User: What surface does this nanobody cover on its target, Antigen 84 from Pseudoclavibacter?

Target: MRHRRFNVRSEDVRTKRFNALKFDGCYDVREVDQFLDQAAAALEGHENGEPDQAQIVTAHEVEAVKFTSRVYERGYSAQEVDVFLEELATALGSYESETGAEGVADA

Starting nanobody: DVQLVESGGGLVQPGGSLRLSCAASESTDPIVYEAWYRQGPGEQRELVAVIYSSGSTRYADSVKGRFTISRDNAKNMVYLLMSNLRPEDTAVYYCNRNGKTPWGQGTQVTVSS

Co-folded model of the target and the binder:
């Protein structure tokens, strides 16, 4: 679906599955998992009205994140991860705009 | 499981400076962010500064322009340089990685004339 970007919820992040590849551009699984865990916490904080606990990962940080690339090892499809990160950044950005939340970063 | 140990606190006069240090034990877990928090008497813990794995930083409005967070990857250390300290900066300061518990013991900063 081309819309409902801000409908990505913390549960969607926690259940998201990526294809594991070996010979295409892939991201390190542990790095992606750890980052998405923090992003899910941010979304959950927004969903529950608890911004203090979840505001660390902002849309800006989702747009800025870089993962270690894997070439000959199993990793998550970089293409699939990148598409999901765009959806995630959109959802976080929508919350940040609505609440007047500080999503303010020095950069 | 990472262990974080804060140090560098002390008693300082208003307008003074301190540098806090956070030593992390070895860990294979990827870093998303490291942050400094503080808790004053009878207050809730509040975020002071964040440094992300990307290198970008973020600061609470109350400390912008006075505090600087940095990381030395070779030493596995995170620092908080505090300048132009004010009495309201008096608190126990904690560092944290990825929001994980348990918290360290913290380091006391007291700004008083």
């Amino acid at each position: 679906m081309r819309h409902r970007r801000f409908n990505v919820r913390s549960e969607d992040v926690r259940t998201k599955r990526f294809n594991a590849l070996k010979f295409d551009g892939c991201y390190d699984v542990r790095e992606v998992d750890q980052f998405l865990d923090q992003a899910a916490a941010a979304l959950e904080g927004h969903e529950n009205g608890e911004p203090d606990q979840a505001q660390i990962v902002t849309a800006h940080e989702v747009e800025a994140v870089k993962f270690t690339s894997r070439v000959y090892e199993r990793g998550y499809s970089a293409q699939e991860v990148d598409v999901f990160l765009e959806e995630l950044a959109t959802a976080l950005g929508s919350y940040e705009s609505e609440t007047g939340a500080e999503g303010v970063a020095d950069a | 499981d990472v262990q974080l140990v804060e140090s560098g606190g002390g008693l300082v006069q208003p307008g003074g400076s301190l540098r806090l240090s956070c030593a992390a034990s070895e860990s294979t877990d990827p870093i998303v962010y490291e942050a400094w928090y503080r808790q004053g008497p009878g207050e809730q813990r509040e975020l002071v500064a964040v440094i992300y794995s990307s290198g970008s930083t973020r600061y609470a409005d109350s400390v912008k322009g006075r505090f600087t967070i940095s990381r030395d990857n070779a030493k596995n250390m995170v620092y908080l340089l505090m300048s132009n300290l004010r009495p309201e900066d008096t608190a126990v300061y904690y560092c944290n990685r990825n929001g994980k518990t348990p918290w360290g013991q913290g380091t006391q900063v007291t700004v008083s004339s």

Reply: It covers a largely polar patch comprising target Arg30, Glu31, Gln34, Phe35 and Gln38, met mainly by CDR1, and target Gln55, Ile56 and Glu61, met mainly by CDR2. Numbering is sequential along each chain, not an antibody scheme. All structures and binding outcomes here are computed, and none is measured.

User: What does Y52F do in CDR2?

Reply: Binder Tyr52 lies against target Ile56 and Glu61 and hydrogen-bonds to the Ile56 backbone. The mutation is predicted to strengthen binding and is carried forward. Phe52 gives up the hydrogen bond but keeps both neighbors and adds target Val57, suggesting that packing outweighs the hydroxyl here.

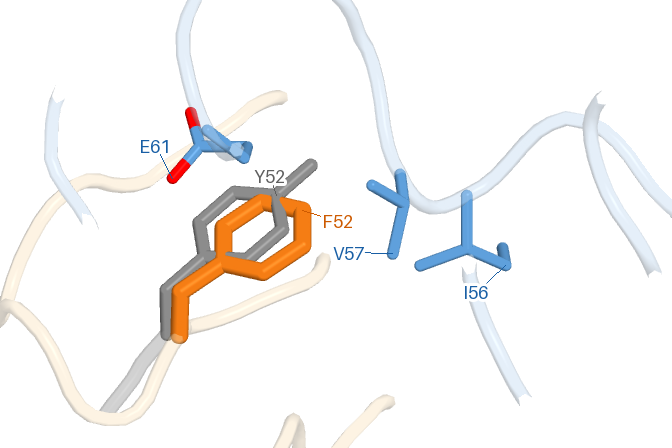
Y52F is shown with the old side chain gray, the new one orange, and target Ile56, Val57 and Glu61 blue. Throughout, dashed lines are the polar contacts of just the one model drawn; a bond that most other predictions lack is treated as absent in the text.

User: What about T28Q in CDR1?

Reply: Binder Thr28 hydrogen-bonds to target Arg30 through both backbone and side chain. Predicted affinity stays about level with the best design so far, so threonine remains. Gln28 keeps only the backbone bond, implying that the other adds little.

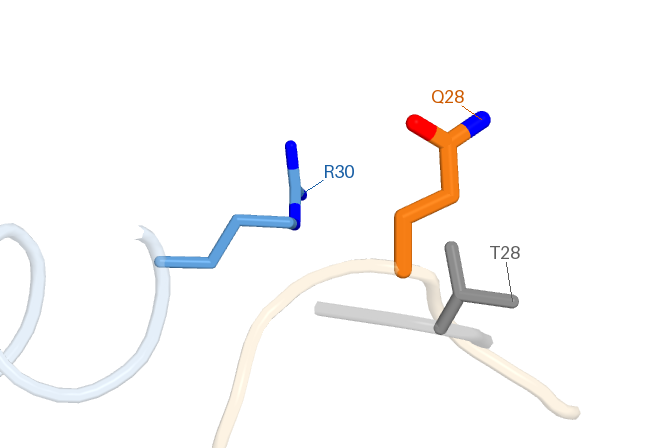
T28Q is shown beside target Arg30.

User: And N98D in CDR3?

Reply: Binder Asn98 makes a backbone hydrogen bond to target Gln38. The variant performs about the same in silico and is set aside. Asp98 preserves that bond, which plausibly depends little on the side chain.

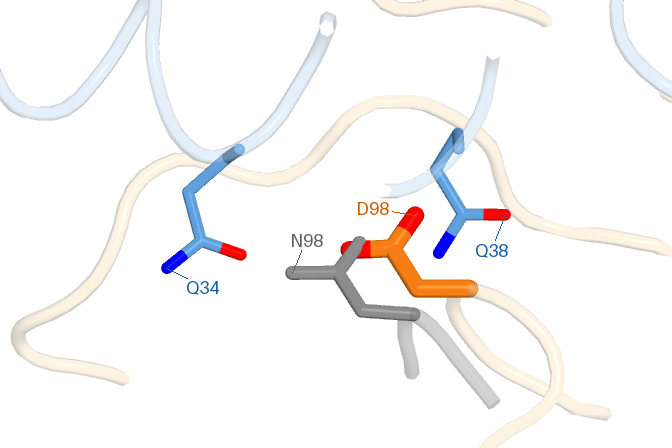
N98D appears with target Gln34 and Gln38.

User: How does P30F fare?

Reply: Binder Pro30, in CDR1, rests against target Arg30, Glu31 and Gln34. Predicted affinity decreases, so proline stays. Phe30 contacts target Glu31, Gln34, Phe35 and Phe67, and both its backbone and binder Asp29 hydrogen-bond to Gln34. However, binder Val32 loses target Gln34 and binder Phe52 loses target Val57, so accommodating the ring may cost packing elsewhere.

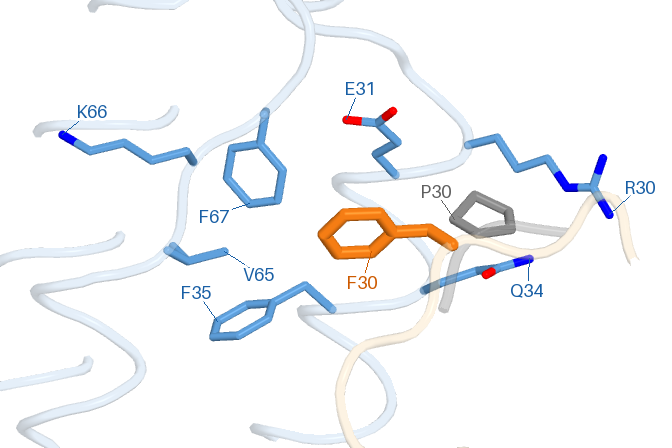
P30F is shown among target residues including Glu31, Gln34, Phe35 and Phe67.

User: What happens with Y33F and S54R together?

Reply: Binder Tyr33, in CDR1, contacts target Gln38 and Ile56, while Ser54, in CDR2, grazes target Glu61 and Ala64. The pair is predicted to weaken binding greatly and is dropped. No reliable binding arrangement emerges. The lost hydroxyl or the bulky arginine could be responsible, but their effects cannot be separated.

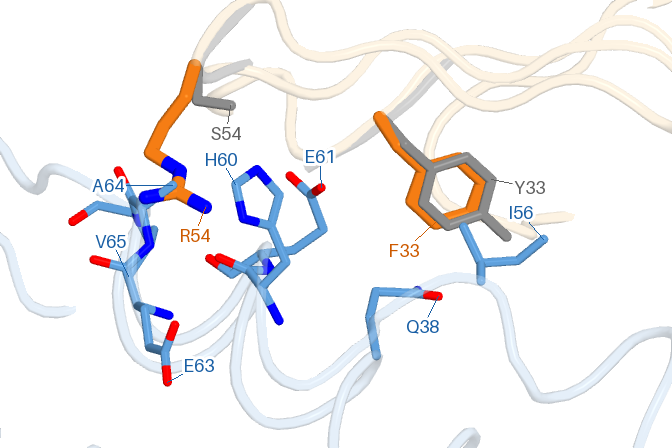
Y33F and S54R are laid onto the earlier design's pose, near target Gln38, Ile56, Glu61 and Ala64.

User: And P30D with K100H?

Reply: Binder Pro30 meets target Arg30, Glu31 and Gln34, and CDR3's Lys100 only brushes Gln34. This variant underperforms badly in silico and is discarded. Asp30 forms a salt bridge with target Arg30 but leaves Glu31, while His100 stays peripheral. Binder Thr28 loses its backbone bond to target Arg30, and binder Phe52 loses target Val57. The new charge pair apparently cannot offset these losses, though neither mutation is isolated.

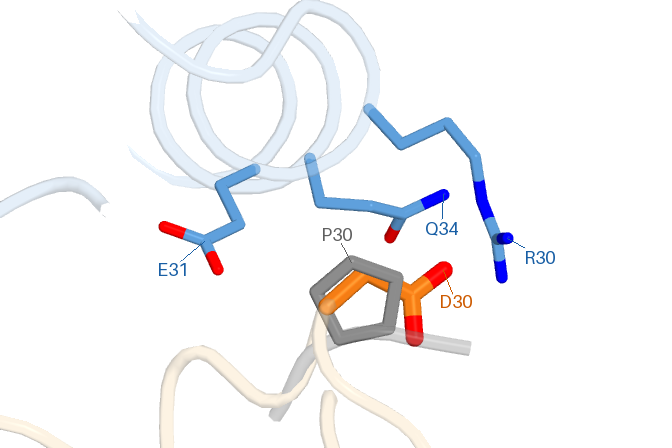
P30D is shown with target Arg30, Glu31 and Gln34.

User: What does Y33R do alone?

Reply: Binder Tyr33 spans target Gln38 and Ile56. Arginine is predicted to destabilize the complex severely and is not kept. The nanobody can no longer be placed with confidence, perhaps because a flexible, charged side chain is a poor partner for the nonpolar isoleucine.

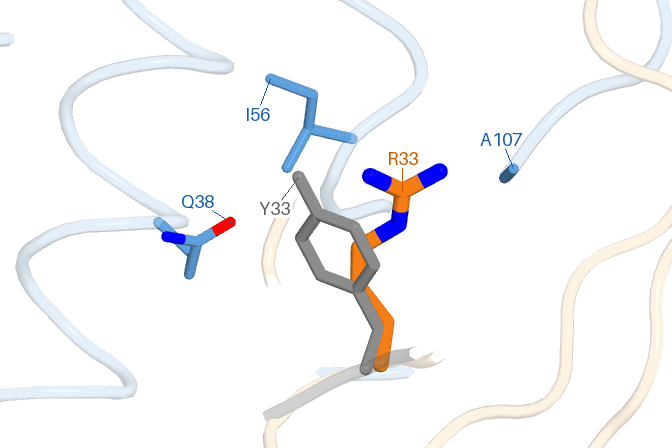
Y33R appears with target Gln38, Ile56 and Ala107.

User: What about P30H plus Y33H?

Reply: Binder Pro30 touches target Arg30, Glu31 and Gln34, and binder Tyr33 touches target Gln38 and Ile56. Predicted affinity decreases sharply, and both mutations are dropped. There is no dependable model of the contacts. Polar imidazoles may disturb CDR1 packing at either site or both.

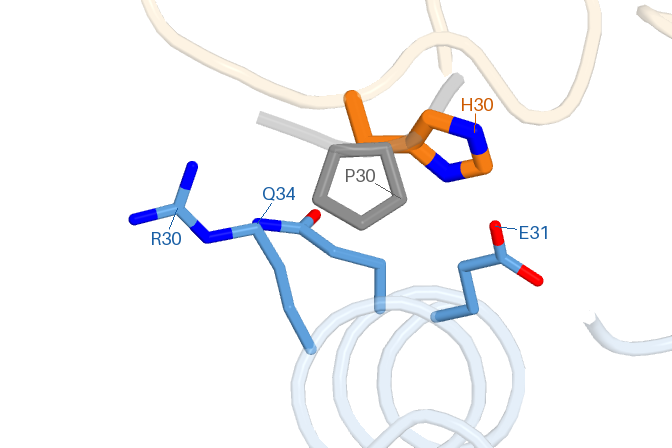
P30H is shown near target Arg30, Glu31 and Gln34.

User: And F52K?

Reply: Binder Phe52 sits against target Ile56, Val57 and Glu61. Lysine is predicted to weaken binding greatly, so phenylalanine stays. The binding arrangement becomes uncertain. Lysine presumably fails to replace the ring's packing, despite the nearby glutamate.

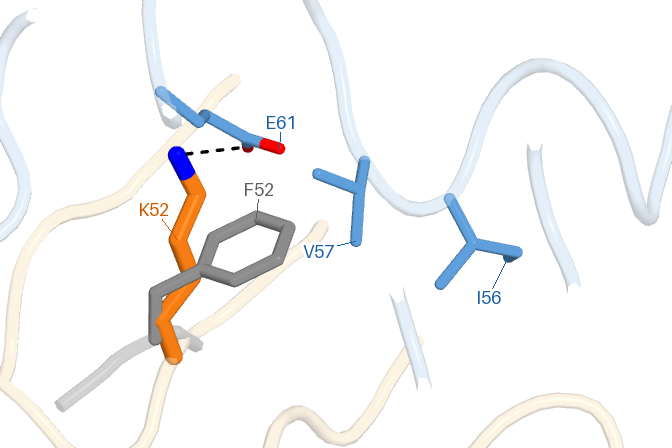
F52K appears with target Ile56, Val57 and Glu61.

User: What does T57I do?

Reply: Binder Thr57, in CDR2, has no consistent contact with the target. The variant outperforms the best design so far in silico and takes its place. Ile57 has no consistent contact either, so the contacts do not explain the gain.

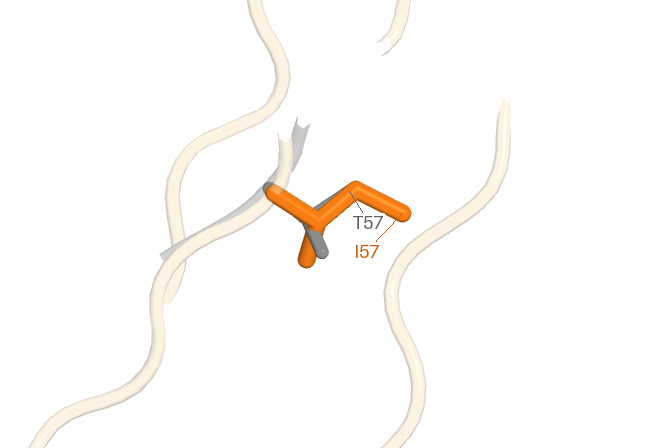
T57I is shown with no target residue close enough to draw.

User: How does P30F fare with Ile57 present?

Reply: Binder Pro30 now leans on target Arg30 and Glu31. The mutation is predicted to destabilize the complex and is left out. Phe30 meets target Glu31 and Gln34, while binder Thr28 loses its backbone bond to target Arg30. Replacing the rigid proline may unsettle the loop in this pose.

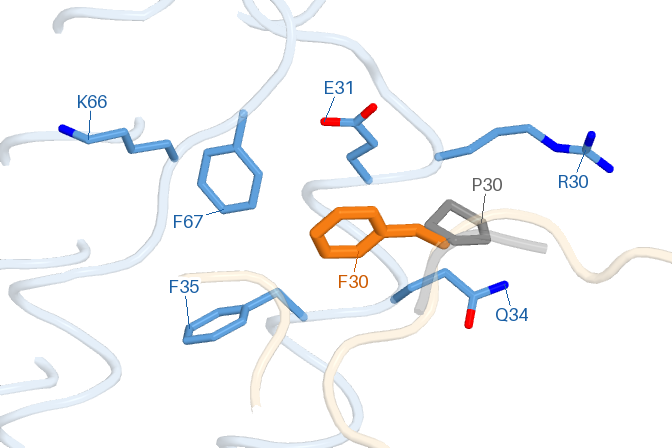
P30F is shown with target residues including Arg30, Glu31 and Gln34.

User: And P30F with F52R?

Reply: Binder Pro30 contacts target Arg30 and Glu31, and binder Phe52 contacts target Ile56, Val57 and Glu61. Predicted affinity increases, and both mutations are carried forward.

The nanobody shifts. Phe30 nestles against target Glu31, Phe35 and Phe67, while Arg52 hydrogen-bonds to the backbone and side chain of target Gln55 and lies along Thr58 and Glu61. Binder framework Leu47 trades target Ile56 for Asp52, gaining a backbone hydrogen bond, and binder Ser54 settles against target Glu61. Target Arg30 loses its bond to binder Thr28 and its salt bridge with binder Asp29.

Arginine's branched, hydrogen-donating tip may support a pose that lets Phe30 sit well against the target's aromatic rings. P30F alone underperforms in silico, but without F52R alone, cooperation remains an inference.

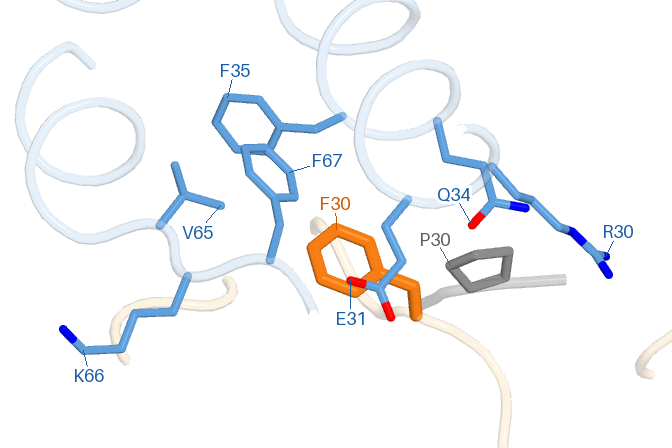
P30F appears among target residues including Glu31, Phe35 and Phe67.

User: What about S56T in CDR2?

Reply: Binder Ser56 hydrogen-bonds to target Glu61. Predicted affinity is essentially unchanged, and serine stays. Thr56 makes the same bond, so either hydroxyl seems to serve.

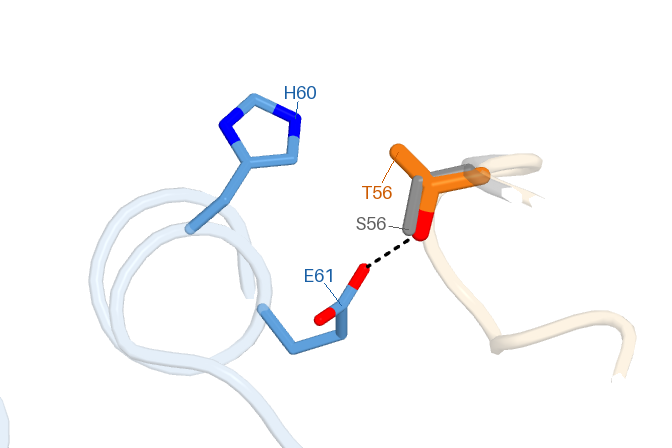
S56T is shown beside target His60 and Glu61.

User: And D29W together with S56T?

Reply: Binder Asp29, in CDR1, now only skims target Gln34, while binder Ser56 bonds to target Glu61. The variant roughly ties the best design so far in silico and is not adopted. Trp29 covers target Arg30, Glu31 and Gln34, Thr56 keeps its bond and adds target His60, and binder Phe30 gains target Gln34. Covering these polar side chains may cost about as much in lost hydration as it returns.

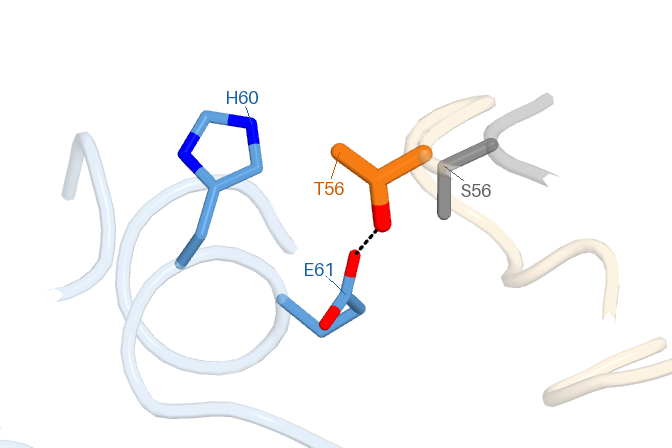
The S56T mutation of this pair appears with target His60 and Glu61.

User: What does R58K do?

Reply: Binder Arg58, in CDR2, rests on target Gln55. The mutation is predicted to leave binding much as it is, so arginine remains. Lys58 keeps the contact, probably because both residues offer a long aliphatic stem.

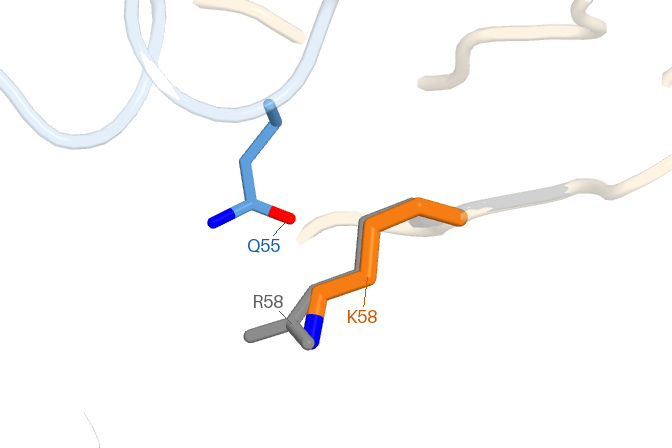
R58K is shown next to target Gln55.

User: How about Y33N with G99S?

Reply: Binder Tyr33 lies against target Gln38 and Ile56, and CDR3's Gly99 just reaches Gln38. The pair is predicted to destabilize the complex greatly and is dropped. No trustworthy pose remains. Asparagine may be too short and polar to replace the ring, though losing glycine's flexibility could also matter.

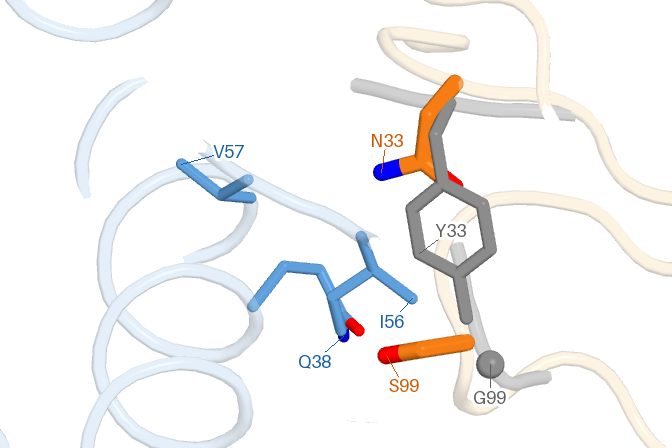
Y33N and G99S are laid onto the earlier design's pose, with target Gln38, Ile56 and Val57.

User: And S53H in CDR2?

Reply: Binder Ser53 has only marginal contact with target Glu61. Predicted affinity holds about steady, and serine is retained. His53 reaches target Val65 and makes a backbone hydrogen bond to Glu61, while binder Ser54 swaps its packing against that glutamate for a backbone bond. These changes may roughly cancel.

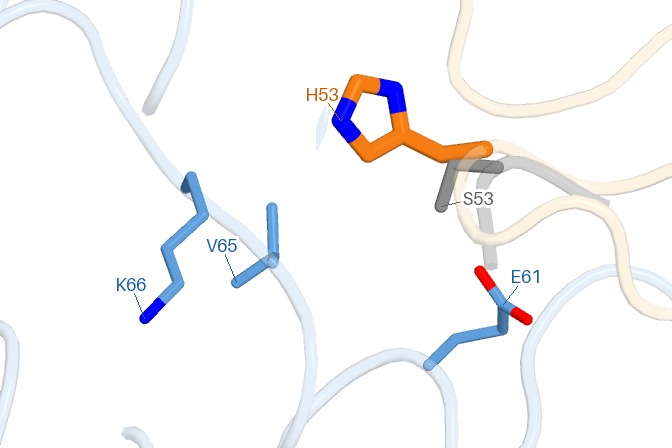
S53H appears with target Glu61, Val65 and Lys66.

User: What happens with Y33M and V50I?

Reply: Binder Tyr33 contacts target Gln38 and Ile56, and CDR2's Val50 grazes target Gln55. The variant performs comparably in silico and is not carried forward. Met33 loses target Gln38, but both it and Ile50 press against target Ile56. Nonpolar coverage there may stand in for the ring, though whether methionine suffices alone is unknown.

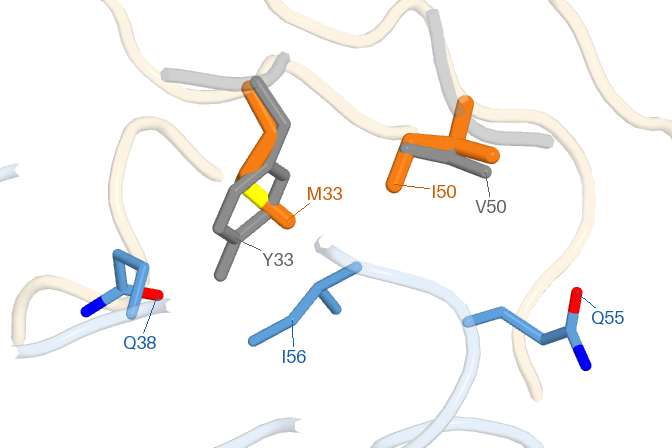
Y33M and V50I are shown with target Gln38, Gln55 and Ile56.

User: Which design is best overall?

Reply: The one carrying P30F, Y52R (by way of Phe52) and T57I. It far outperforms the starting nanobody in silico, and its interface is predicted with confidence.

Final design: DVQLVESGGGLVQPGGSLRLSCAASESTDFIVYEAWYRQGPGEQRELVAVIRSSGSIRYADSVKGRFTISRDNAKNMVYLLMSNLRPEDTAVYYCNRNGKTPWGQGTQVTVSS

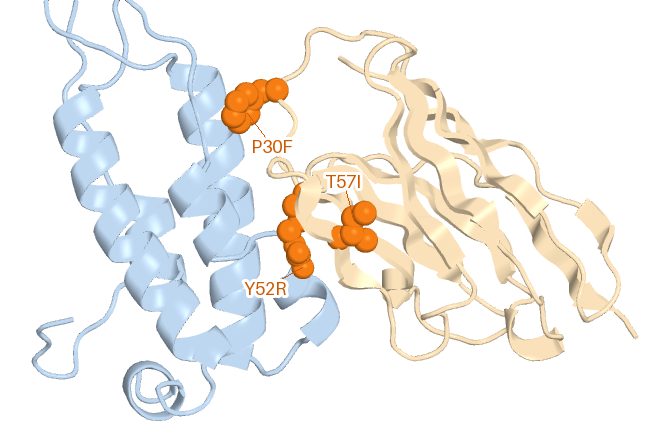
The whole complex is shown with the target pale blue, the binder pale orange, and side chains that differ from the start as orange spheres.

User: What does this target want from a binder?

Reply: The predictions favor nonpolar packing from CDR1 combined with hydrogen bonding from CDR2. Binder Phe30 meets target Phe35 and Phe67, binder Val32 meets target Phe35 and Gln38, and binder Tyr33 spans target Gln38 and Ile56. Position 33 appears to need a sizeable, largely nonpolar side chain, since the only tolerated replacement is methionine accompanied by Ile50.

In CDR2, they favor Arg52 bonding to target Gln55, and Phe30 is favored only alongside that arginine. With binder Pro30, phenylalanine at 52 is preferred to tyrosine or lysine. Small hydroxyl side chains at binder 54 and 56 suit target Glu61, a long side chain at binder 58 suits target Gln55, and binder Ile57 helps without steady contact. Binder Leu47 and Asn98 add backbone bonds to target Asp52 and Gln38, respectively.

The predictions argue against arginine at binder 33 and lysine at 52. Less certainly, because they come in pairs, they also disfavor smaller polar residues at 30 or 33 and the combination of Y33F with S54R. Extra contacts at the polar edge do not by themselves raise predicted affinity.